Mutations in an antibody Fv designed against ribosomal protein bL17

Target, large ribosomal subunit protein bL17 (Terrabacteria group): MAYRKLGVDNKHRKSMLSNLTREILMKEEIKTTEARAKEARKFVDKMITYGKRGDLTSRRKALAFLRNDKEVVNKIFNDLAKRYETRNGGYTRIVKLQERIGDNTLIVSISLV

Starting Fv: VH: EVQLVESGGGLVQPGGSLRLSCAASGLTVSNYHMRWVRQAPGKGLEWVSLISKGGRTYYADSVKGRFIISRHNSKNILYLQMNSLRAEDTAVYFCARDTKPTNALVWGQGTAVTVSA VL: DIQLTQSPSFLSASVGDRVTITCRASQGIYNELAWYQQKPGRAPKLLIYAASKLESGVPSRFSGSGSGTVFTLTISSLQPEDFATYYCQQTKQPNATFGQGTKLEIK

Here is the predicted structure of the unmutated complex.
């Protein structure tokens, strides 16, 4: 049960993180749980770093993680990389909003800086 | 000690060209975002150009297509090639590097460029 | 694209006075603002970075505050060596936008 659930949860989790990263990059501000925001932050930073490198290898890695979403990858390499050219990391801000009713899960806003 | 020393300024006619140099010591120019900023006589500071540590180049609209920023990493020199010079390009030109992590600037002493017939 | 407007453009004050210079950004820049002092014939000198952090070797009478769109530079007790022109600069975007400057004269 644990390995089966973990394997299914890992595949679902990876897909959720890919989608969440895409939303943050495209919408530039979204609401989600604190745990998800902290995980997605790592991938948003990685995607912007790929854009700043600008090479073909980095573009291929971004396409792979973002499931060939050319629109978001083009935004990373043509807009966000330029926008954040001189910034030394820390491309997102997380702001506490409220605890969710029932399980007290912290809901946050994650946005591009 | 970190130093930025600009050279290559002088008197030039409109339409002419000059190449400014910025010799760096105590730092490696390719490890920093490097800039040119100018100041016309009696006027404020105007950003001119940036070469990022990754090698991407950026220009102010007023100089785009006429000025070219570059660097020679082994000589540790930043350059500004200025072409098609105009009277409004008359200024002291400063070399600057971004500080880490905030991108505030540390400046050289400047080199004067006068564009006059 | 971020424009910075300083006020006042010119300021005259006496030794010992407290002076305040304001910089307004056309859009939010959080704390990504620097202040410089420039004396005639000299290069600008960094005073304050990240809106409020004092650069090493700068006298403690200089302080910065603000966040978002409005920022201030304060000199708590003006000294004769403080006559200069002061500039703010946004550090958020790769282009380095400067305020127009504030000339401070000491009586």
């Amino acid at each position: 049960m644990a390995y089966r659930k973990l394997g299914v949860d890992n595949k679902h989790r990876k897909s959720m993180l890919s989608n969440l990263t895409r939303e943050i990059l495209m919408k530039e501000e979204i609401k989600t749980t604190e745990a998800r925001a902290k995980e997605a932050r790592k991938f948003v930073d990685k995607m912007i770093t790929y854009g700043k490198r600008g090479d073909l290898t980095s573009r291929r890695k971004a396409l792979a993680f973002l499931r060939n979403d050319k629109e978001v990858v083009n935004k990373i390499f043509n807009d966000l990389a330029k926008r954040y050219e001189t910034r030394n990391g820390g491309y997102t801000r997380i702001v506490k909003l409220q605890e969710r009713i029932g399980d007290n899960t912290l809901i946050v806003s994650i946005s591009l800086v | 000690e970190v130093q930025l020393v600009e050279s290559g300024g002088g008197l030039v006619q409109p339409g002419g060209s000059l190449r400014l140099s910025c010799a760096a010591s105590g730092l490696t120019v390719s490890n920093y975002h490097m800039r040119w900023v100018r100041q016309a006589p009696g006027k404020g500071l105007e950003w001119v150009s940036l070469i990022s540590k990754g090698g991407r180049t950026y220009y102010a609209d007023s100089v785009k297509g006429r000025f070219i920023i570059s660097r020679h990493n082994s000589k540790n020199i930043l350059y500004l090639q200025m072409n098609s010079l105009r009277a409004e390009d008359t200024a002291v030109y400063f070399c600057a590097r971004d500080t880490k992590p905030t991108n505030a600037l540390v400046w050289g002493q400047g080199t004067a460029v006068t564009v006059s017939a | 694209d971020i424009q910075l407007t300083q006020s006042p453009s010119f300021l005259s004050a006496s030794v010992g006075d407290r002076v305040t210079i304001t910089c307004r950004a056309s859009q939010g820049i959080y704390n990504e603002l620097a202040w410089y002092q420039q004396k005639p014939g000299r290069a600008p000198k960094l005073l304050i970075y990240a809106a409020s952090k004092l650069e090493s070797g700068v006298p403690s009478r200089f302080s910065g505050s603000g966040s978002g769109t409005v920022f201030t530079l304060t000199i708590s007790s003006l000294q004769p060596e403080d006559f200069a022109t002061y500039y703010c600069q946004q550090t958020k975007q790769p282009n380095a936008t400067f305020g127009q400057g504030t000339k401070l004269e000491i009586k």

All structures and binding outcomes were computed, with none measured experimentally. Antibody residues are marked HC (heavy chain) or LC (light chain) and numbered sequentially along each chain; unmarked residues belong to the target.

The site centered on a target loop running from Glu85 to Asn88, beside helical segments. In the starting model, Glu85 formed a salt bridge with HC Arg56 and hydrogen bonds with HC Ser52 and HC Tyr58. Thr86 lay against HC His33 and HC Asn103, the latter also hydrogen-bonding to its backbone, and Arg87 paired with LC Glu32. On the helices, HC Arg56 reached Gly51 and Lys52, HC Tyr58 met Lys82, and LC Pro94 met Arg83. Each mutant was compared with its parent, the best design at that point.

Mutant 1. HC Lys100 to Glu, HC Pro101 to Arg and HC Asn103 to Thr together ranked far worse. In the parent, HC Asn103 had engaged Thr86, HC Pro101 had grazed Asn88, and HC Lys100 had lacked a stable partner. The mutant could not be placed reliably, so its contacts offered no explanation.

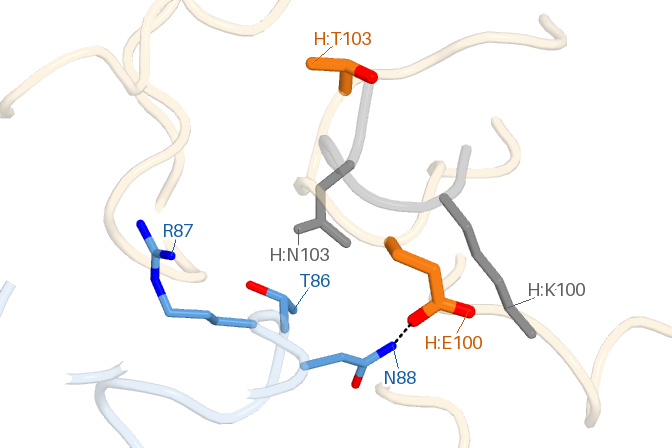
HC Asn103 to Thr and HC Lys100 to Glu near Thr86, Arg87 and Asn88, with old side chains gray, new ones orange and target residues blue. Dashes in these pictures mark polar contacts in a single prediction; some don't hold up in repeat predictions, and the text doesn't count them.

Mutant 2. HC His33 to Arg with LC Tyr30 to Trp was predicted to impair binding severely. The histidine had rested on Thr86 and the tyrosine had brushed Arg93. Larger side chains may have fitted poorly, but no dependable complex emerged to show this.

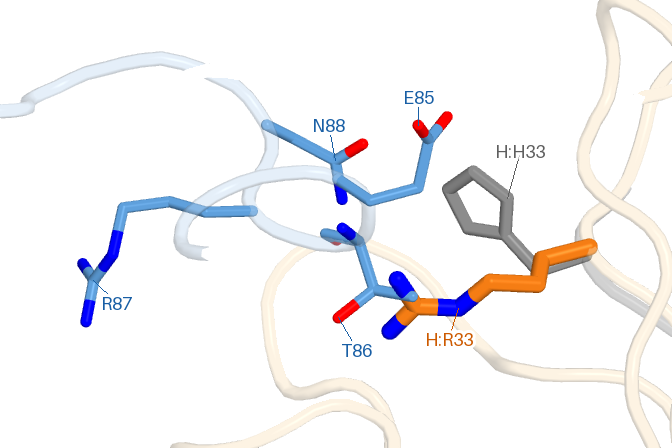
HC His33 to Arg, overlaid on the parent pose, with Glu85, Thr86, Arg87 and Asn88.

Mutant 3. LC Tyr30 to Ser with LC Asn95 to Pro ranked worse. LC Tyr30 had made only marginal contact with Arg93, and LC Asn95 no consistent contact, yet the binding mode became uncertain. Proline restricts the backbone and might have reshaped CDR-L3.

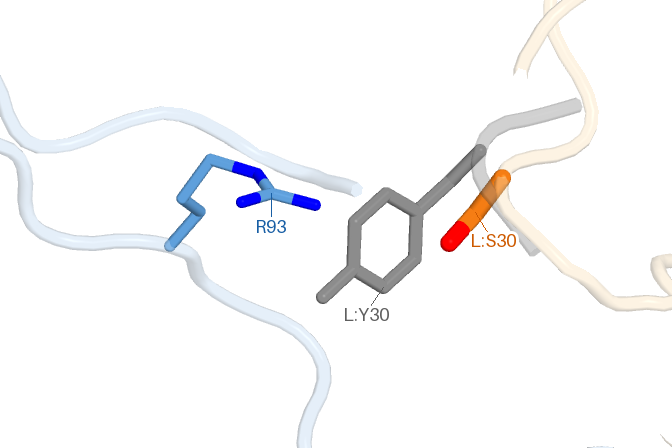
LC Tyr30 to Ser beside Arg93.

Mutant 4. HC Ser52 to Tyr with LC Glu32 to Trp was computed to be highly unfavorable. Bulky aromatics replaced a small hydrogen-bond partner of Glu85 and the acidic partner of Arg87, and no convincing pose remained. Crowding, loss of the charge pair or both could have been responsible.

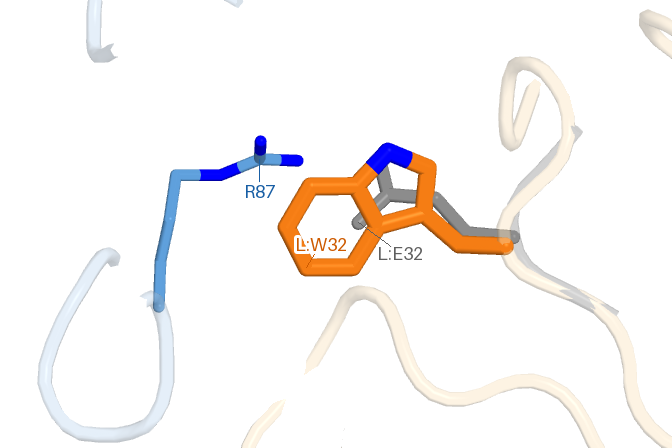
LC Glu32 to Trp, overlaid on the parent pose, beside Arg87.

Mutant 5. HC Gly54 to Tyr with HC Asn103 to Thr was predicted to improve binding greatly, and this mutant became the parent. Where glycine had lacked a partner, HC Tyr54 lay against Lys52 and Arg53, whose long, positively charged side chains suit an aromatic ring. HC Thr103 still touched Thr86 but no longer hydrogen-bonded to its backbone. HC His33 and HC Arg56 gained hydrogen bonds to the backbones of Glu85 and Lys52, respectively, while HC Tyr58 lost contact with Lys82 and LC Pro94 with Arg83. The added ring offered a plausible explanation, although neither mutation was tested alone.

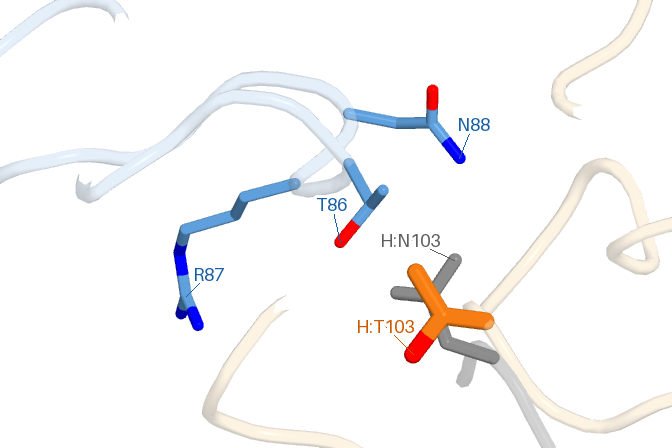
HC Asn103 to Thr with Thr86, Arg87 and Asn88.

Mutant 6. HC Arg35 to Ser with HC Asp98 to Gly made the Fv less likely to bind, by the model. Both original residues had just reached Thr86; neither replacement did so consistently, and HC Thr103 lost its contact there too. The two charged residues may have supported the surface that received Thr86.

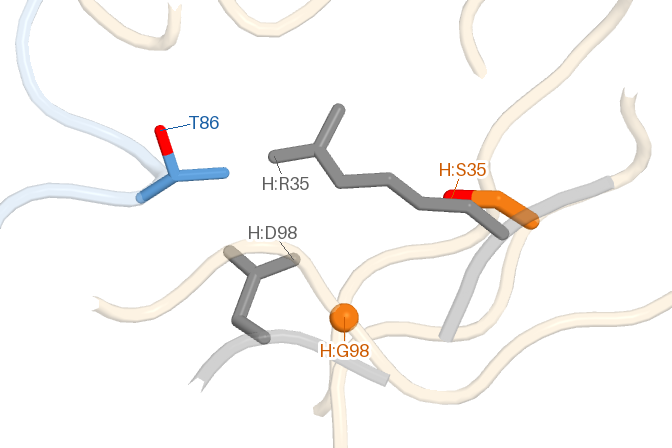
HC Arg35 to Ser and HC Asp98 to Gly near Thr86.

Mutant 7. Combining HC Arg35 to Ser with HC Leu50 to Gly ranked far worse. HC Leu50 had packed against Thr86, which HC Arg35 had only skimmed, and the mutant had no well-defined pose. Shortening both side chains probably removed surface that complemented the threonine.

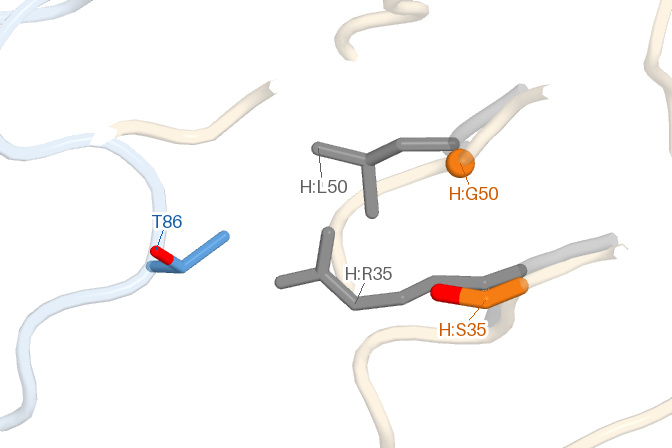
HC Leu50 to Gly and HC Arg35 to Ser, overlaid on the parent pose, near Thr86.

Mutant 8. HC Arg35 to Ser with LC Pro94 to Asp was computed to be strongly unfavorable. Besides shortening the arginine near Thr86, this put an acid where proline had rested against Glu85. Repulsion between carboxylates was plausible, but the modelled complex was too uncertain to confirm it.

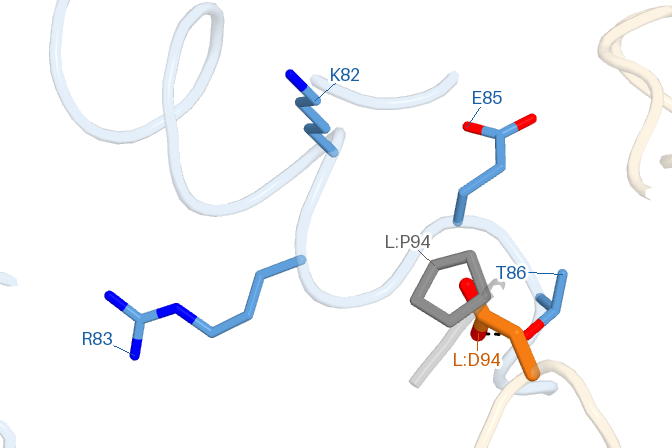
LC Pro94 to Asp with Lys82, Arg83, Glu85 and Thr86.

Mutant 9. HC Pro101 to Arg, LC Glu32 to Asp and LC Lys92 to Phe together ranked better, and all three passed into the new parent. LC Lys92 had only grazed Arg83 and Val113, whereas LC Phe92 packed against Val113, as LC Tyr30 now did too. The shorter LC Asp32 kept the salt bridge to Arg87, and HC Arg101, like the proline, scarcely reached Asn88. Aromatic cover for the hydrophobic valine may have supplied the gain, but the mutations were not separated.

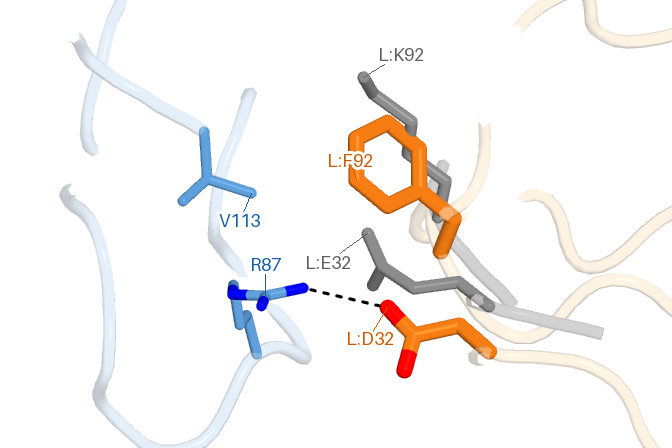
LC Lys92 to Phe and LC Glu32 to Asp with Arg87 and Val113.

Mutant 10. With HC Ser52 to Arg, HC Asp98 to His and HC Arg101 to Gly, the model judged binding far less likely. The serine had hydrogen-bonded to Glu85, while HC Arg101 had lightly touched Asn88. No reliable pose was found. Despite its complementary charge, arginine may have been too large for the serine's place, though the CDR-H3 mutations could also have contributed.

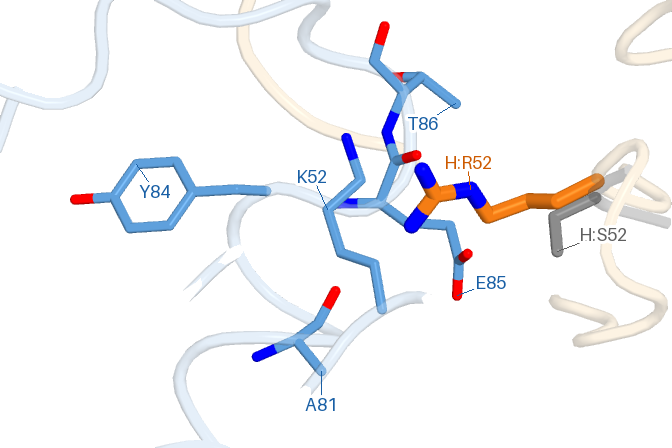
HC Ser52 to Arg, overlaid on the parent pose, with Lys52, Tyr84, Glu85 and Thr86.

Mutant 11. HC Lys53 to Tyr, HC Tyr54 to Gly and LC Phe92 to Tyr were jointly predicted to impair binding greatly. HC Gly54 gave up the packing against Lys52 and Arg53, and HC Tyr53 lost the lysine's faint contact with Asn88. Packing also lapsed between HC Leu50 and Thr86, HC Arg56 and Lys52, and LC Pro94 and Glu85. LC Tyr92 stayed on Val113 and added a hydrogen bond to its backbone, apparently too little to offset these losses.

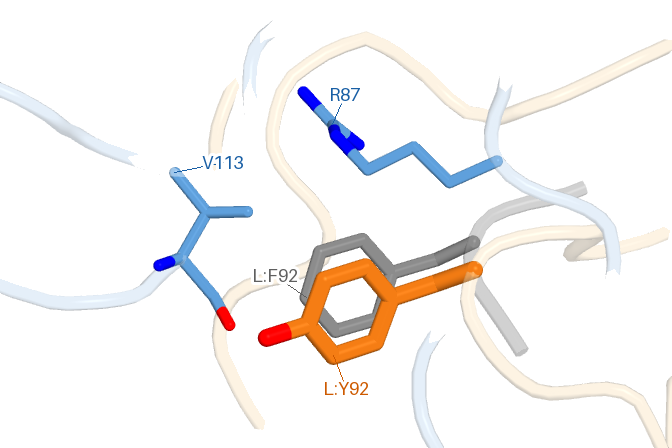
LC Phe92 to Tyr with Arg87 and Val113.

Mutant 12. HC Lys100 to His with LC Pro94 to Glu ranked much worse. The hydrogen bond from the HC Lys100 backbone to Asn88 disappeared, suggesting a shift in the loop. LC Glu94 only brushed Lys82 and Thr86 instead of packing against Glu85, and LC Phe92 lost its contact with Val113. As in mutant 8, an acid may have been poorly tolerated near Glu85.

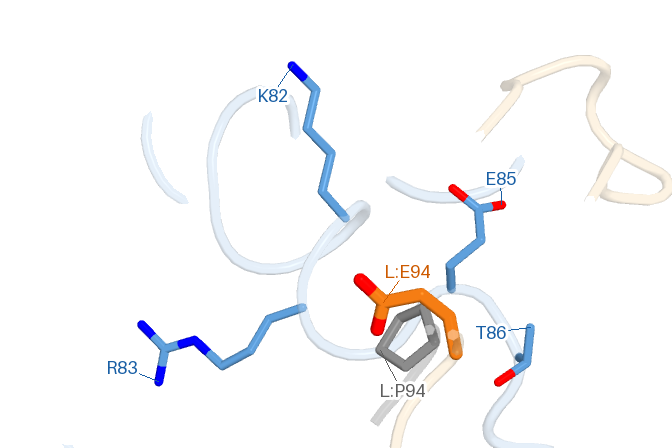
LC Pro94 to Glu with Lys82, Arg83, Glu85 and Thr86.

Mutant 13. The combination of HC Leu50 to Phe, HC Ser52 to Arg and LC Asp32 to Glu was computed to be very unfavorable. The parent residues had engaged Thr86, Glu85 and Arg87, respectively; the mutant had no trustworthy placement. Since LC Glu32 had paired with Arg87 in earlier designs, the added HC bulk was the likelier cause.

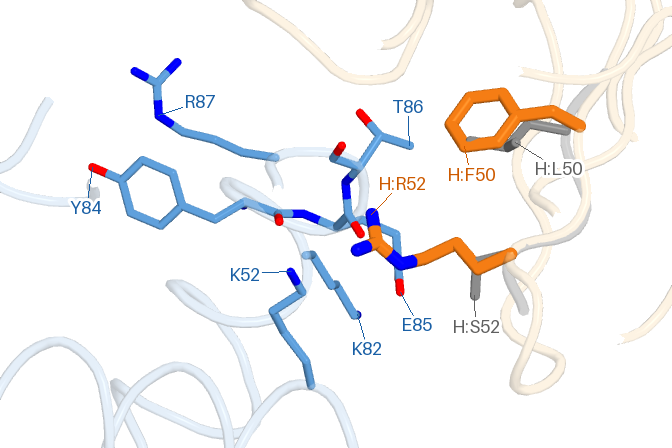
HC Ser52 to Arg and HC Leu50 to Phe, overlaid on the parent pose, with Tyr84, Glu85, Thr86 and Arg87.

Mutant 14. HC Arg56 to Gln with HC Arg101 to Gly left the Fv far less likely to bind, by the model. HC Arg56 had linked two parts of the site through its salt bridge to Glu85 and its hydrogen bond to the Lys52 backbone, whereas HC Arg101 had only skimmed Asn88. Neutral glutamine could not supply that charge pair, which may explain the uncertain pose, although glycine might also have loosened CDR-H3.

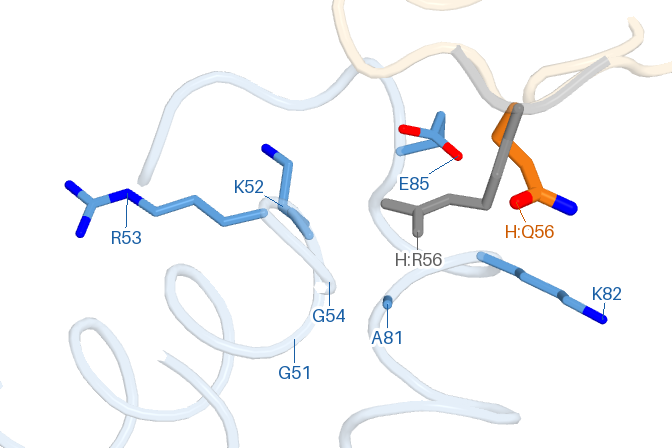
HC Arg56 to Gln, overlaid on the parent pose, with Gly51, Lys52, Arg53 and Glu85.

Mutant 15. HC Arg35 to Gln, HC Ser52 to Tyr and HC Tyr54 to Gln together ranked far worse. They replaced a light contact with Thr86, the small hydrogen-bond partner of Glu85, and the ring on Lys52 and Arg53. Crowding and lost aromatic packing were both possible, but no credible complex was available to distinguish them.

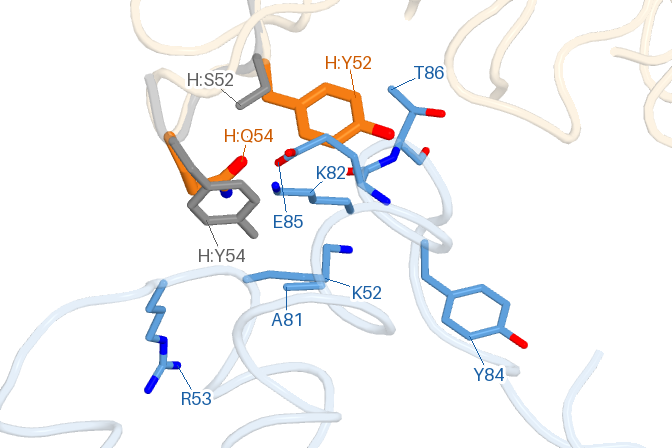
HC Tyr54 to Gln and HC Ser52 to Tyr, overlaid on the parent pose, with Lys52, Arg53 and Glu85.

The best design overall was mutant 9, which ranked far better than the start and had a confidently predicted interface. It carried HC Gly54 to Tyr, HC Pro101 to Arg, HC Asn103 to Thr, LC Glu32 to Asp and LC Lys92 to Phe.

Final Fv: VH: EVQLVESGGGLVQPGGSLRLSCAASGLTVSNYHMRWVRQAPGKGLEWVSLISKYGRTYYADSVKGRFIISRHNSKNILYLQMNSLRAEDTAVYFCARDTKRTTALVWGQGTAVTVSA VL: DIQLTQSPSFLSASVGDRVTITCRASQGIYNDLAWYQQKPGRAPKLLIYAASKLESGVPSRFSGSGSGTVFTLTISSLQPEDFATYYCQQTFQPNATFGQGTKLEIK

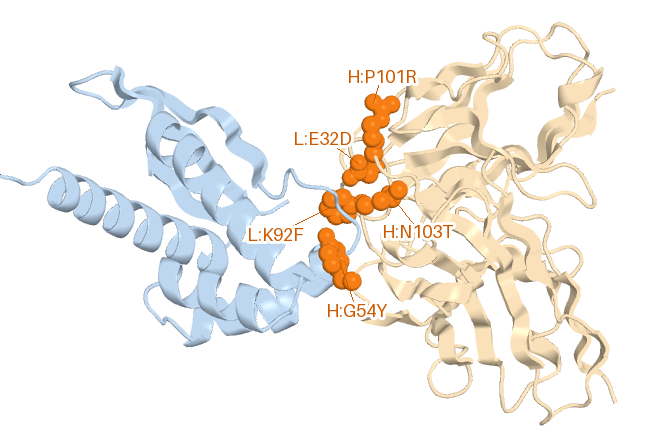
The final complex, with the target pale blue, the Fv pale orange and side chains that differ from the start as orange spheres.

The predictions favored a close fit around the target loop. Glu85 was best served by a small hydroxyl residue (HC Ser52), a positive charge (HC Arg56), a hydrogen-bonding aromatic (HC Tyr58) and an uncharged neighbor (LC Pro94). Thr86 sat against the moderately sized HC His33, HC Leu50 and HC Thr103, Arg87 paired with either acid at LC position 32, and Asn88 met the HC Lys100 backbone. Beyond the loop, the better designs added aromatic packing, with HC Tyr54 on Lys52 and Arg53, and LC Phe92 and LC Tyr30 on Val113.

The predictions disfavored bulk at HC position 52, acids at LC position 94, loss of the HC Tyr54 ring or the HC Arg56 charge, and the replacements tried for HC Arg35, HC Leu50, HC Asp98 and HC Lys100. Because every mutant combined mutations, these preferences remained inferences: two of the three mutations in the poorly ranked mutant 1 ended up in the best design.